An arginine projecting from a helix marked one side of the binding site on the target, a bacterial PD(D/E)XK endonuclease domain-containing protein. The rest of the site lay mostly in loops, where a leucine and a methionine sat among polar and basic residues. The starting design was a helical minibinder of 93 residues. All structures and effects on binding described here came from a model that predicts structure, and none was measured in the laboratory.

Target sequence: MAVGGGGKIMSSNKSTERQLTGMAGEFLVAGKLFKLGYQVSITLGNAKSIDLYVSFGDSDSRPLCVQVKTLRKPNCFLIRQEDIKEDHIYVFVMLWDISKQEDYYIITGKEIMQNRDHFFGGSYWHEKPSNMPAINLGPLKDGGYKDRWDIFEEMLKSSGA

Starting design: MSPAKKKIKRLIARLAAKIAAAKNKAEMMDVMEDIYALLQQLKAKITDPDDLYVVQEAIDMVEDKMLEARDPEVSDQEVKNNVAEEVEQLLNS

Co-folded model of the target and the binder:
């Protein structure tokens, strides 16, 4: 960055903070999957929409494509309906203070699109339905998507059936 | 400056101008959604790594400001000030 003075420092700090948040989420998800015994490739942003590729370690089969979305504060996860890939796995991360465990919500693109009015619908806290390109945290929390790590093995085995 | 970087800078300058003129967070959100869609369309056409970095920085900034506009603890004026500040920094980088 070639901008000097206080403005550059704040812009660099804010841009770095956003990058750290995204990378923290991606590495934490990857770490969980490594701990469970999967092979994981982290794209570091080189694949425009895919953050992780996940496979069984000695398999030549096509890996699972994973997208990770991370928030530090309860809100909604920005994602457009038209960008959803039904065969991708989405991991939504709440990144808490260092003293707290993260929350992970795991859902397939197919599951999102099969219930899209629920995930992209309005909030009870608004006068009208939200039309923001986002998935609300509430549906993820209330729908049983927390810690669905078993879905990775299920999808890898079903792609071989 | 590459043609892609020129387009990115035009889009975020338009964002700042429209946010400054917006009446409330609902109008700010409509503006951000429009600019966000345009940035995503532009990103899909970019192959140069330096241009991809720049468009991703702009997309990430817009996403962050959309979350701020949705946050009831962040005032309308705070969103406007934050957009103006970050856009100015991106335009000058």
């Amino acid at each position: 960055m070639a901008v000097g003075g206080g403005g550059k420092i704040m812009s660099s700090n804010k841009s770095t903070e956003r990058q750290l948040t995204g990378m923290a989420g991606e590495f934490l998800v990857a770490g969980k999957l490594f701990k469970l015994g999967y092979q994981v490739s982290i794209t570091l942003g080189n694949a425009k929409s895919i953050d992780l590729y996940v496979s069984f370690g000695d398999s030549d089969s096509r890996p699972l494509c994973v997208q990770v979305k991370t928030l530090r504060k309860p809100n909604c996860f920005l994602i457009r309906q038209e960008d959803i890939k039904e065969d991708h796995i989405y991991v939504f991360v709440m990144l808490w203070d260092i003293s707290k465990q993260e929350d992970y919500y795991i859902i397939t693109g197919k599951e999102i699109m099969q219930n899209r009015d629920h995930f992209f619908g309005g909030s009870y806290w608004h006068e009208k339905p939200s039309n923001m390109p986002a998935i609300n945290l509430g549906p993820l929390k209330d729908g049983g998507y927390k810690d669905r790590w078993d879905i990775f093995e299920e999808m890898l085995k079903s792609s071989g059936a | 400056m590459s043609p892609a970087k020129k387009k990115i800078k035009r889009l975020i300058a338009r964002l700042a101008a429209k946010i400054a003129a917006a009446k409330n967070k609902a109008e700010m959100m409509d503006v951000m959604e429009d600019i966000y869609a345009l940035l995503q369309q532009l990103k899909a056409k970019i192959t140069d790594p330096d241009d991809l970095y720049v468009v991703q920085e702009a997309i990430d900034m817009v996403e962050d400001k959309m979350l701020e506009a949705r946050d009831p603890e962040v005032s309308d004026q705070e969103v406007k000030n934050n957009v103006a500040e970050e856009v100015e920094q991106l335009l000058n980088s």

The helical arginine, target R18, formed salt bridges with binder D64 and E86. The binder's second helix lay against target R80, M132 and P133, its third helix reached across N75, C76 and L78, and the loop that followed paired with target K73. Each variant was made from the running best, initially the starting design, and compared with it.

The first variant carried S93→I at the binder's C-terminus, where the serine had no lasting contact with the target. Predicted affinity was essentially unchanged, and the mutation was not kept. The isoleucine found no partner either, although the binder shifted, bringing its K25 against target W125 and its R70 against Y124 and M132, while losing contacts with target P133 and Q19. A chain end outside the interface probably offered a hydrophobic side chain nothing to bury itself against.

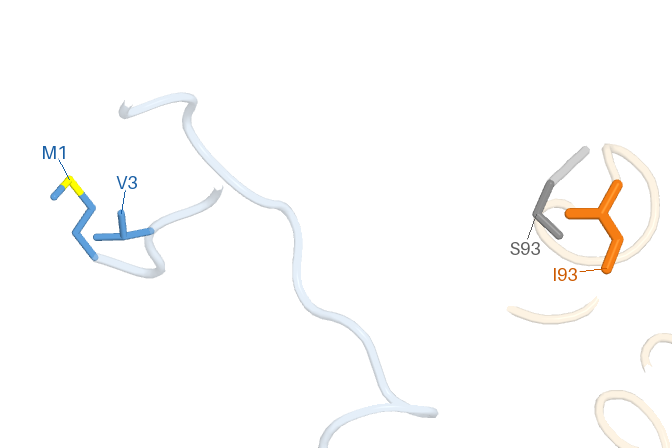
Binder mutation S93→I near target M1 and V3, with the old side chain in gray, the new one in orange and target residues in blue. In every panel, a dashed line is a polar contact in that particular model; a bond that most other predictions lack is treated as absent in the text.

D60→I replaced an aspartate in the third helix that only grazed target R18. Predicted affinity decreased, so D60 was retained. The variant could not be placed reliably on the target, leaving no new contacts to interpret. An acidic side chain near R18 may have been useful even without a salt bridge, and isoleucine would supply no such attraction.

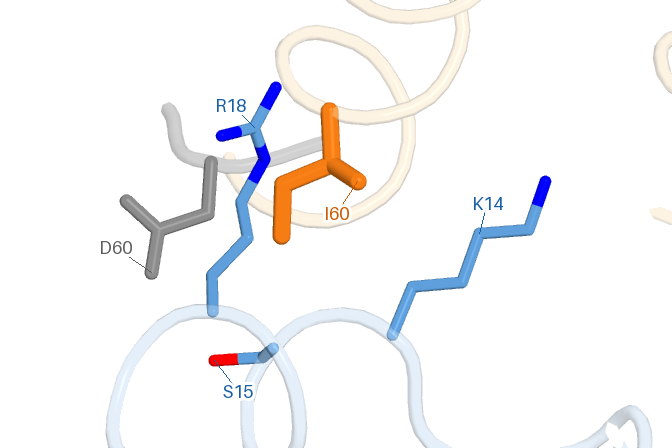
Binder mutation D60→I with target K14, S15 and R18.

In the second helix, Y36→L exchanged a tyrosine that rested against target R80 and P133. The result was a decrease in predicted affinity, and the starting design remained the running best. No dependable binding mode emerged. A flat aromatic ring suits both a guanidinium group and a proline ring, and the shorter, branched leucine was plausibly a poor substitute.

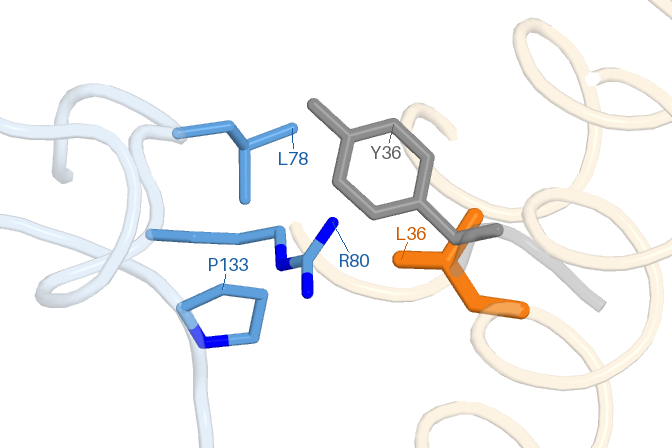
Binder mutation Y36→L with target L78, R80 and P133.

E63→F put an aromatic ring in the third helix, in place of a glutamate that lay against target L78. Predicted affinity decreased sharply, and the variant was set aside. Its position on the target was uncertain. Although a neighbouring leucine might seem to invite a hydrophobic partner, the ring may have been too bulky, or the lost negative charge may have mattered on this largely basic site.

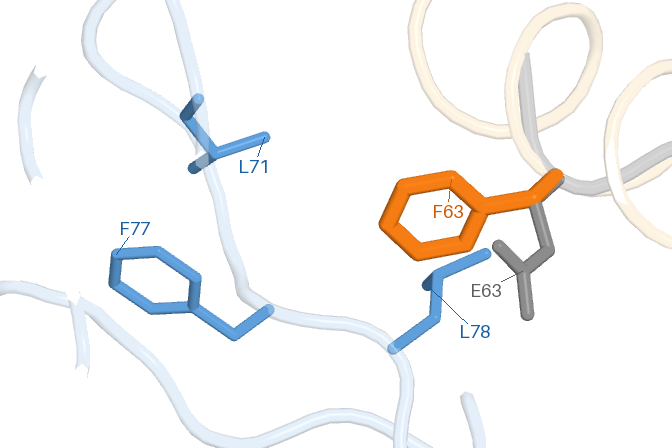
Binder mutation E63→F, overlaid on the earlier design's pose, with target L71, F77 and L78.

Q40→W + N81→D altered a second-helix glutamine that touched target R80 and a fourth-helix asparagine with no persistent target contact. Predicted affinity increased greatly, and this variant became the running best. W40 also lay against target R80, while D81 stayed out of contact. Binder R70 gained packing with target M132, whereas binder E33, E57 and M66 lost their contacts with P133, Q19 and L78, respectively. An indole can offer arginine a broad surface and a cation–π interaction, and the added aspartate could have complemented the site's charge from a distance. Neither mutation was tested alone, so the gain belonged to the pair.

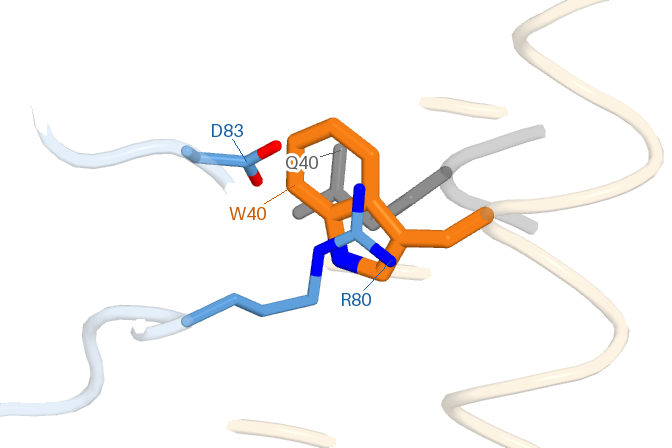
Binder mutation Q40→W with target R80 and D83.

E33→F + E63→F replaced two glutamates. In the running best, E33 in the second helix hydrogen-bonded to target S130 and the backbone of M132 and nestled against N131 and M132, while E63 still met target L78. A large decrease in predicted affinity followed, and neither mutation was kept. The complex was too uncertain to assign contacts. Phenylalanine could not have reproduced the side-chain hydrogen bonds of E33, but because E63→F had already been very costly alone, the separate effect of E33→F remained unknown.

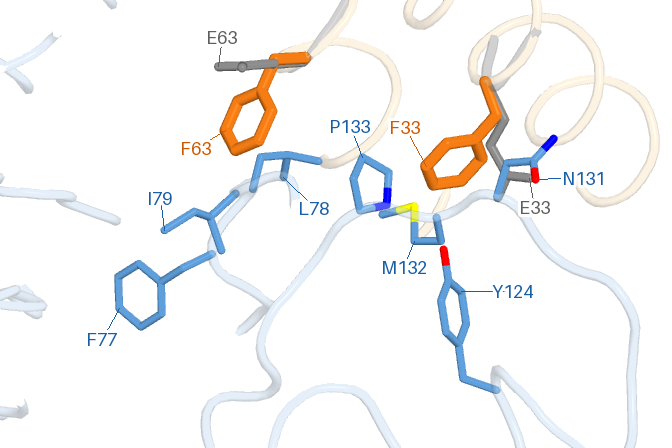
Binder mutations E33→F + E63→F, overlaid on the earlier design's pose, with target residues including L78, N131, M132 and P133.

M61→Q made a third-helix position polar, where the methionine had only brushed target R18. Predicted affinity decreased markedly, and M61 stayed. The glutamine was just as marginal a contact, but binder E86 lost its salt bridge with R18 and its packing against target K14. Meanwhile binder D60 settled against R18, binder K65 no longer sat close to that like charge, and binder R70 gained a hydrogen bond to target N136. The methionine may have supported the helix packing that held E86 in place, which would make its role indirect.

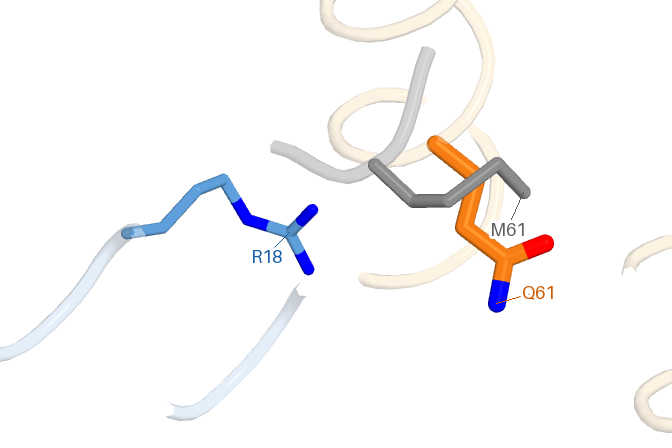
Binder mutation M61→Q with target R18.

E63→Q removed the charge from the glutamate beside target L78 while nearly preserving its shape. This caused a steep decrease in predicted affinity, and the running best stood. Q63 lay against L78 as the glutamate had, and no other contact changed, so the contacts did not explain the loss. The likeliest inference was that the negative charge itself mattered, perhaps through longer-range attraction to the target's basic residues, which would also fit the result with phenylalanine.

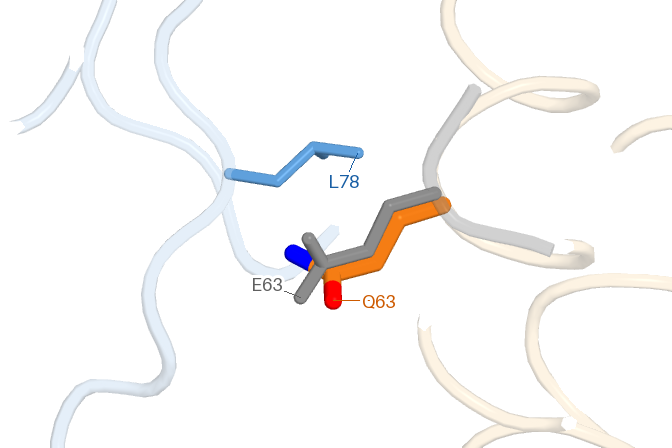
Binder mutation E63→Q with target L78.

In the loop after the third helix, E73→L changed a binder glutamate that formed a salt bridge with target K73. Predicted affinity decreased substantially, and the mutation was dropped. The leucine made no stable contact with the target, and a new hydrogen bond from binder R70 to target N136 evidently did not compensate. The charge pair appeared to be valuable despite its peripheral position.

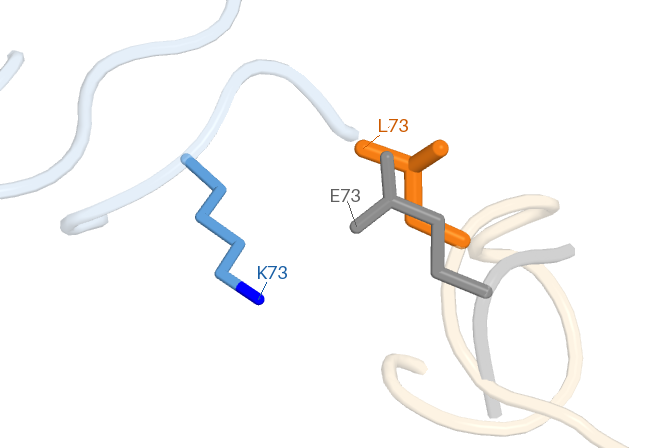
Binder mutation E73→L with target K73.

R70→M + E86→T changed two charged residues. R70, in the third helix, hydrogen-bonded to target N75 and touched C76 and M132, while E86, in the fourth, leaned on target K14 and paired with R18. Predicted affinity showed a large decrease, and both original residues were retained. M70 lay among target C76, W125, M132 and A134, but T86 did not engage the target. Binder L67 also lost its packing against target N75 and C76, and binder K65 was no longer near R18. The new nonpolar contacts apparently failed to replace what was lost, although the cost could not be divided between the mutations.

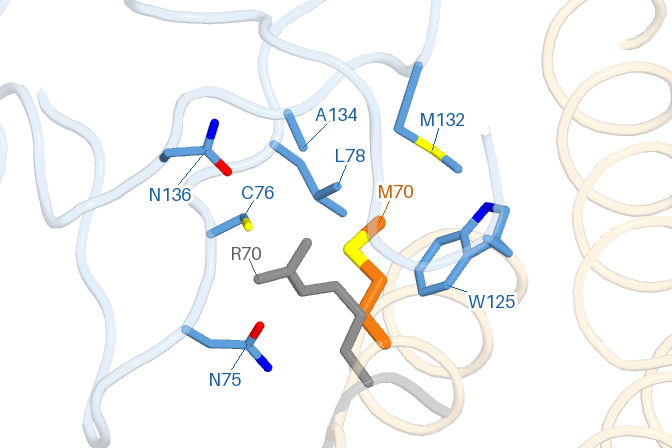
Binder mutation R70→M with target residues including N75, C76, W125, M132 and A134.

E63→K + E86→A reversed the charge next to target L78 and trimmed away the glutamate that met target K14 and R18. Predicted affinity decreased strongly, leaving the running best as it was. The model gave no trustworthy placement for this variant. Removing two acidic groups and adding a basic one probably made the binder a poorer electrostatic match for the site.

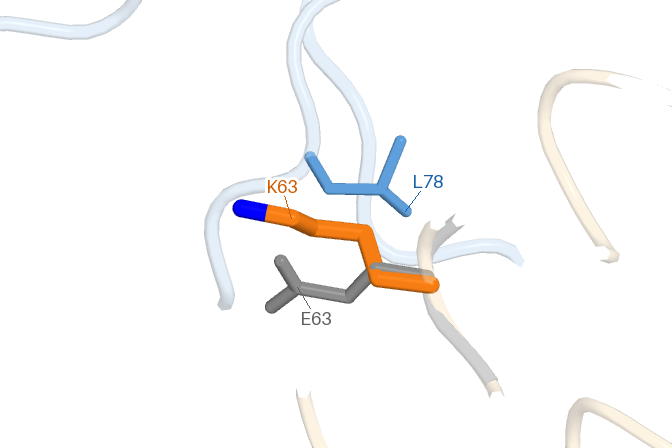
Binder mutation E63→K from the double variant, overlaid on the earlier design's pose, with target L78.

E63→K was then made alone, changing the glutamate against target L78 with binder E86 intact. The decrease in predicted affinity was again large, and the lysine was rejected. The binding mode was again unresolved. Charge reversal here was thus sufficient for a heavy loss, and the preceding variant said little about E86→A. Aromatic, neutral polar and basic replacements had all fared badly at position 63, consistent with a need for the carboxylate.

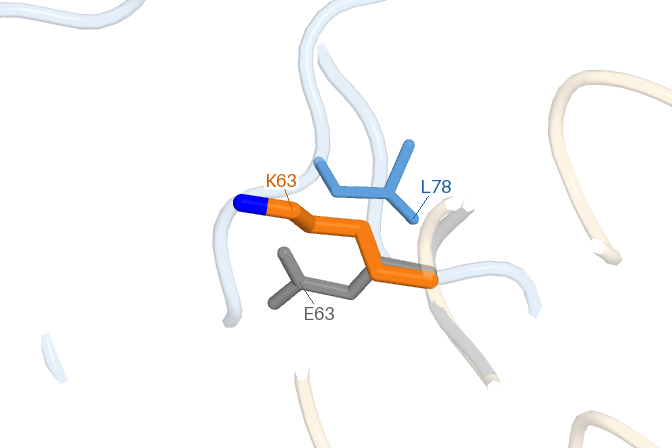
Binder mutation E63→K alone, overlaid on the earlier design's pose, with target L78.

I12→A shortened a first-helix side chain that had no regular contact with the target. Predicted affinity increased, and the mutation joined Q40→W + N81→D in the running best. The alanine did not touch the target either, and the interface contacts were unchanged, so they offered no explanation. A small adjustment in the packing of the binder's own helices was one possibility.

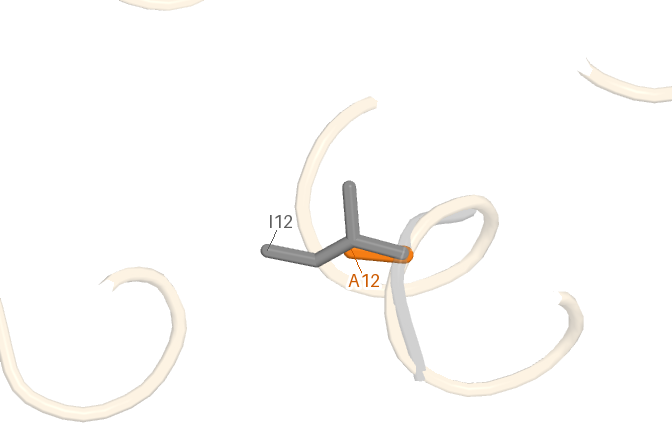
Binder mutation I12→A, with no target residue near enough to be drawn.

M66→Y introduced a ring at a third-helix position where the methionine lay against target M132. An increase in predicted affinity made this variant the running best. The tyrosine reached both M132 and L78 of the target. Nearby, binder Y36 gained packing against target N131 and M132, binder E33 traded its packing on N131 and its bond to the M132 backbone for a backbone hydrogen bond with N131, and binder M29 lost contact with M132. The larger, more rigid side chain probably filled the space between the two hydrophobic target residues more completely.

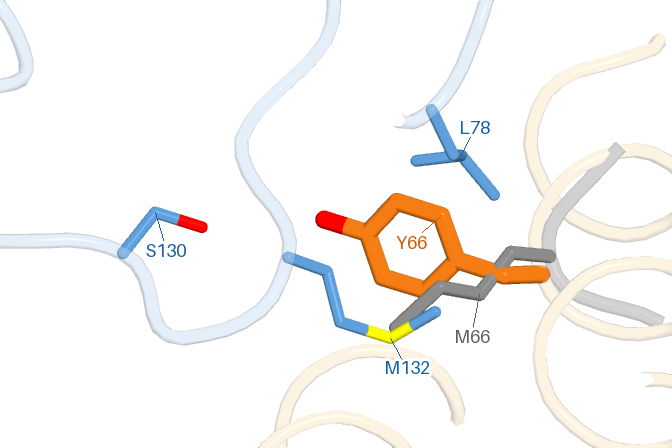
Binder mutation M66→Y with target L78, S130 and M132.

Y66→L substituted a smaller aliphatic residue for the tyrosine that spanned target L78 and M132. Predicted affinity decreased sharply, and Y66 was kept. The leucine touched only M132, and the binder moved on the target. Binder M29, Y36 and L67 picked up contacts with target W125, P133 and L71, respectively, while binder E33 lost its packing on S130 and its hydrogen bonds with N131. Taken with the methionine result, this suggested that position 66 needed enough size and reach to bridge both target residues, beyond simply being hydrophobic.

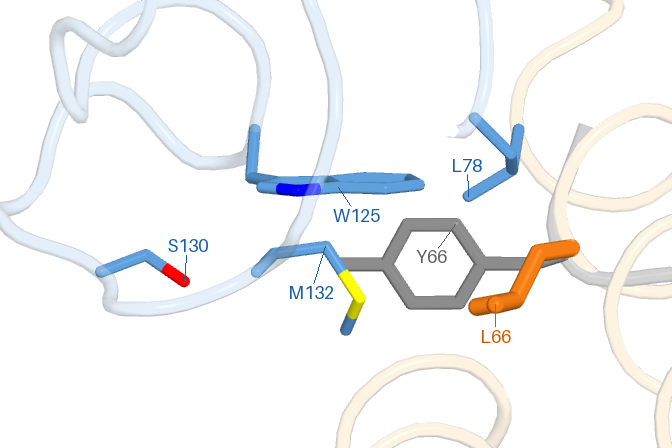
Binder mutation Y66→L with target L78, W125, S130 and M132.

The best design overall carried I12→A + Q40→W + M66→Y + N81→D. Its predicted affinity was greatly increased over that of the starting design, and its interface was modelled with confidence.

Final design: MSPAKKKIKRLAARLAAKIAAAKNKAEMMDVMEDIYALLWQLKAKITDPDDLYVVQEAIDMVEDKYLEARDPEVSDQEVKDNVAEEVEQLLNS

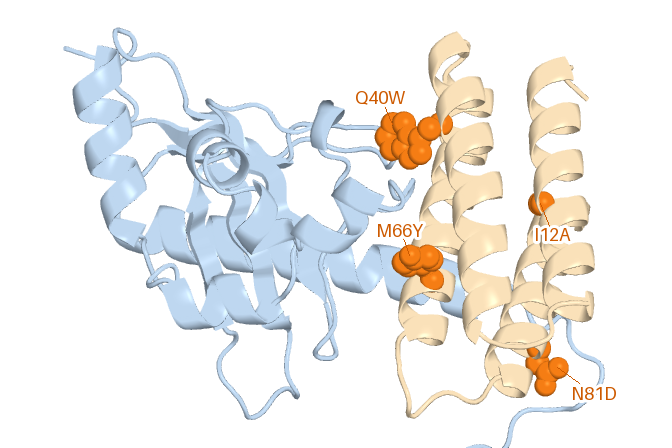
The whole final complex, with the target in pale blue, the binder in pale orange and the side chains that differ from the start as orange spheres.

Overall, the predictions favored a binder that combined aromatic packing with acidic residues facing the target's basic ones. Binder Y66 bridged target L78 and M132, and binder Y36 and W40 lay against target R80, although W40 was tested only together with D81. Binder D64 and E86 paired with target R18, D71 with K73, and D30 with K128. Glutamate was preferred at binder position 63 over every alternative tried, and at position 73 over leucine, even though the E73 salt bridge was not among the final contacts. Hydrogen bonds completed the interface, from binder E33 to target S130 and N131, from binder E57 to target S15 and Q19, and from binder R70 to target N75, but none of these positions was varied alone.

The predictions disfavored replacing acidic residues at the interface with hydrophobic ones, neutralizing or reversing the charge at binder position 63, and reducing the tyrosines at 36 or 66 to leucine. They were also sensitive to binder positions with little or no target contact, preferring methionine to glutamine at 61 and alanine to isoleucine at 12.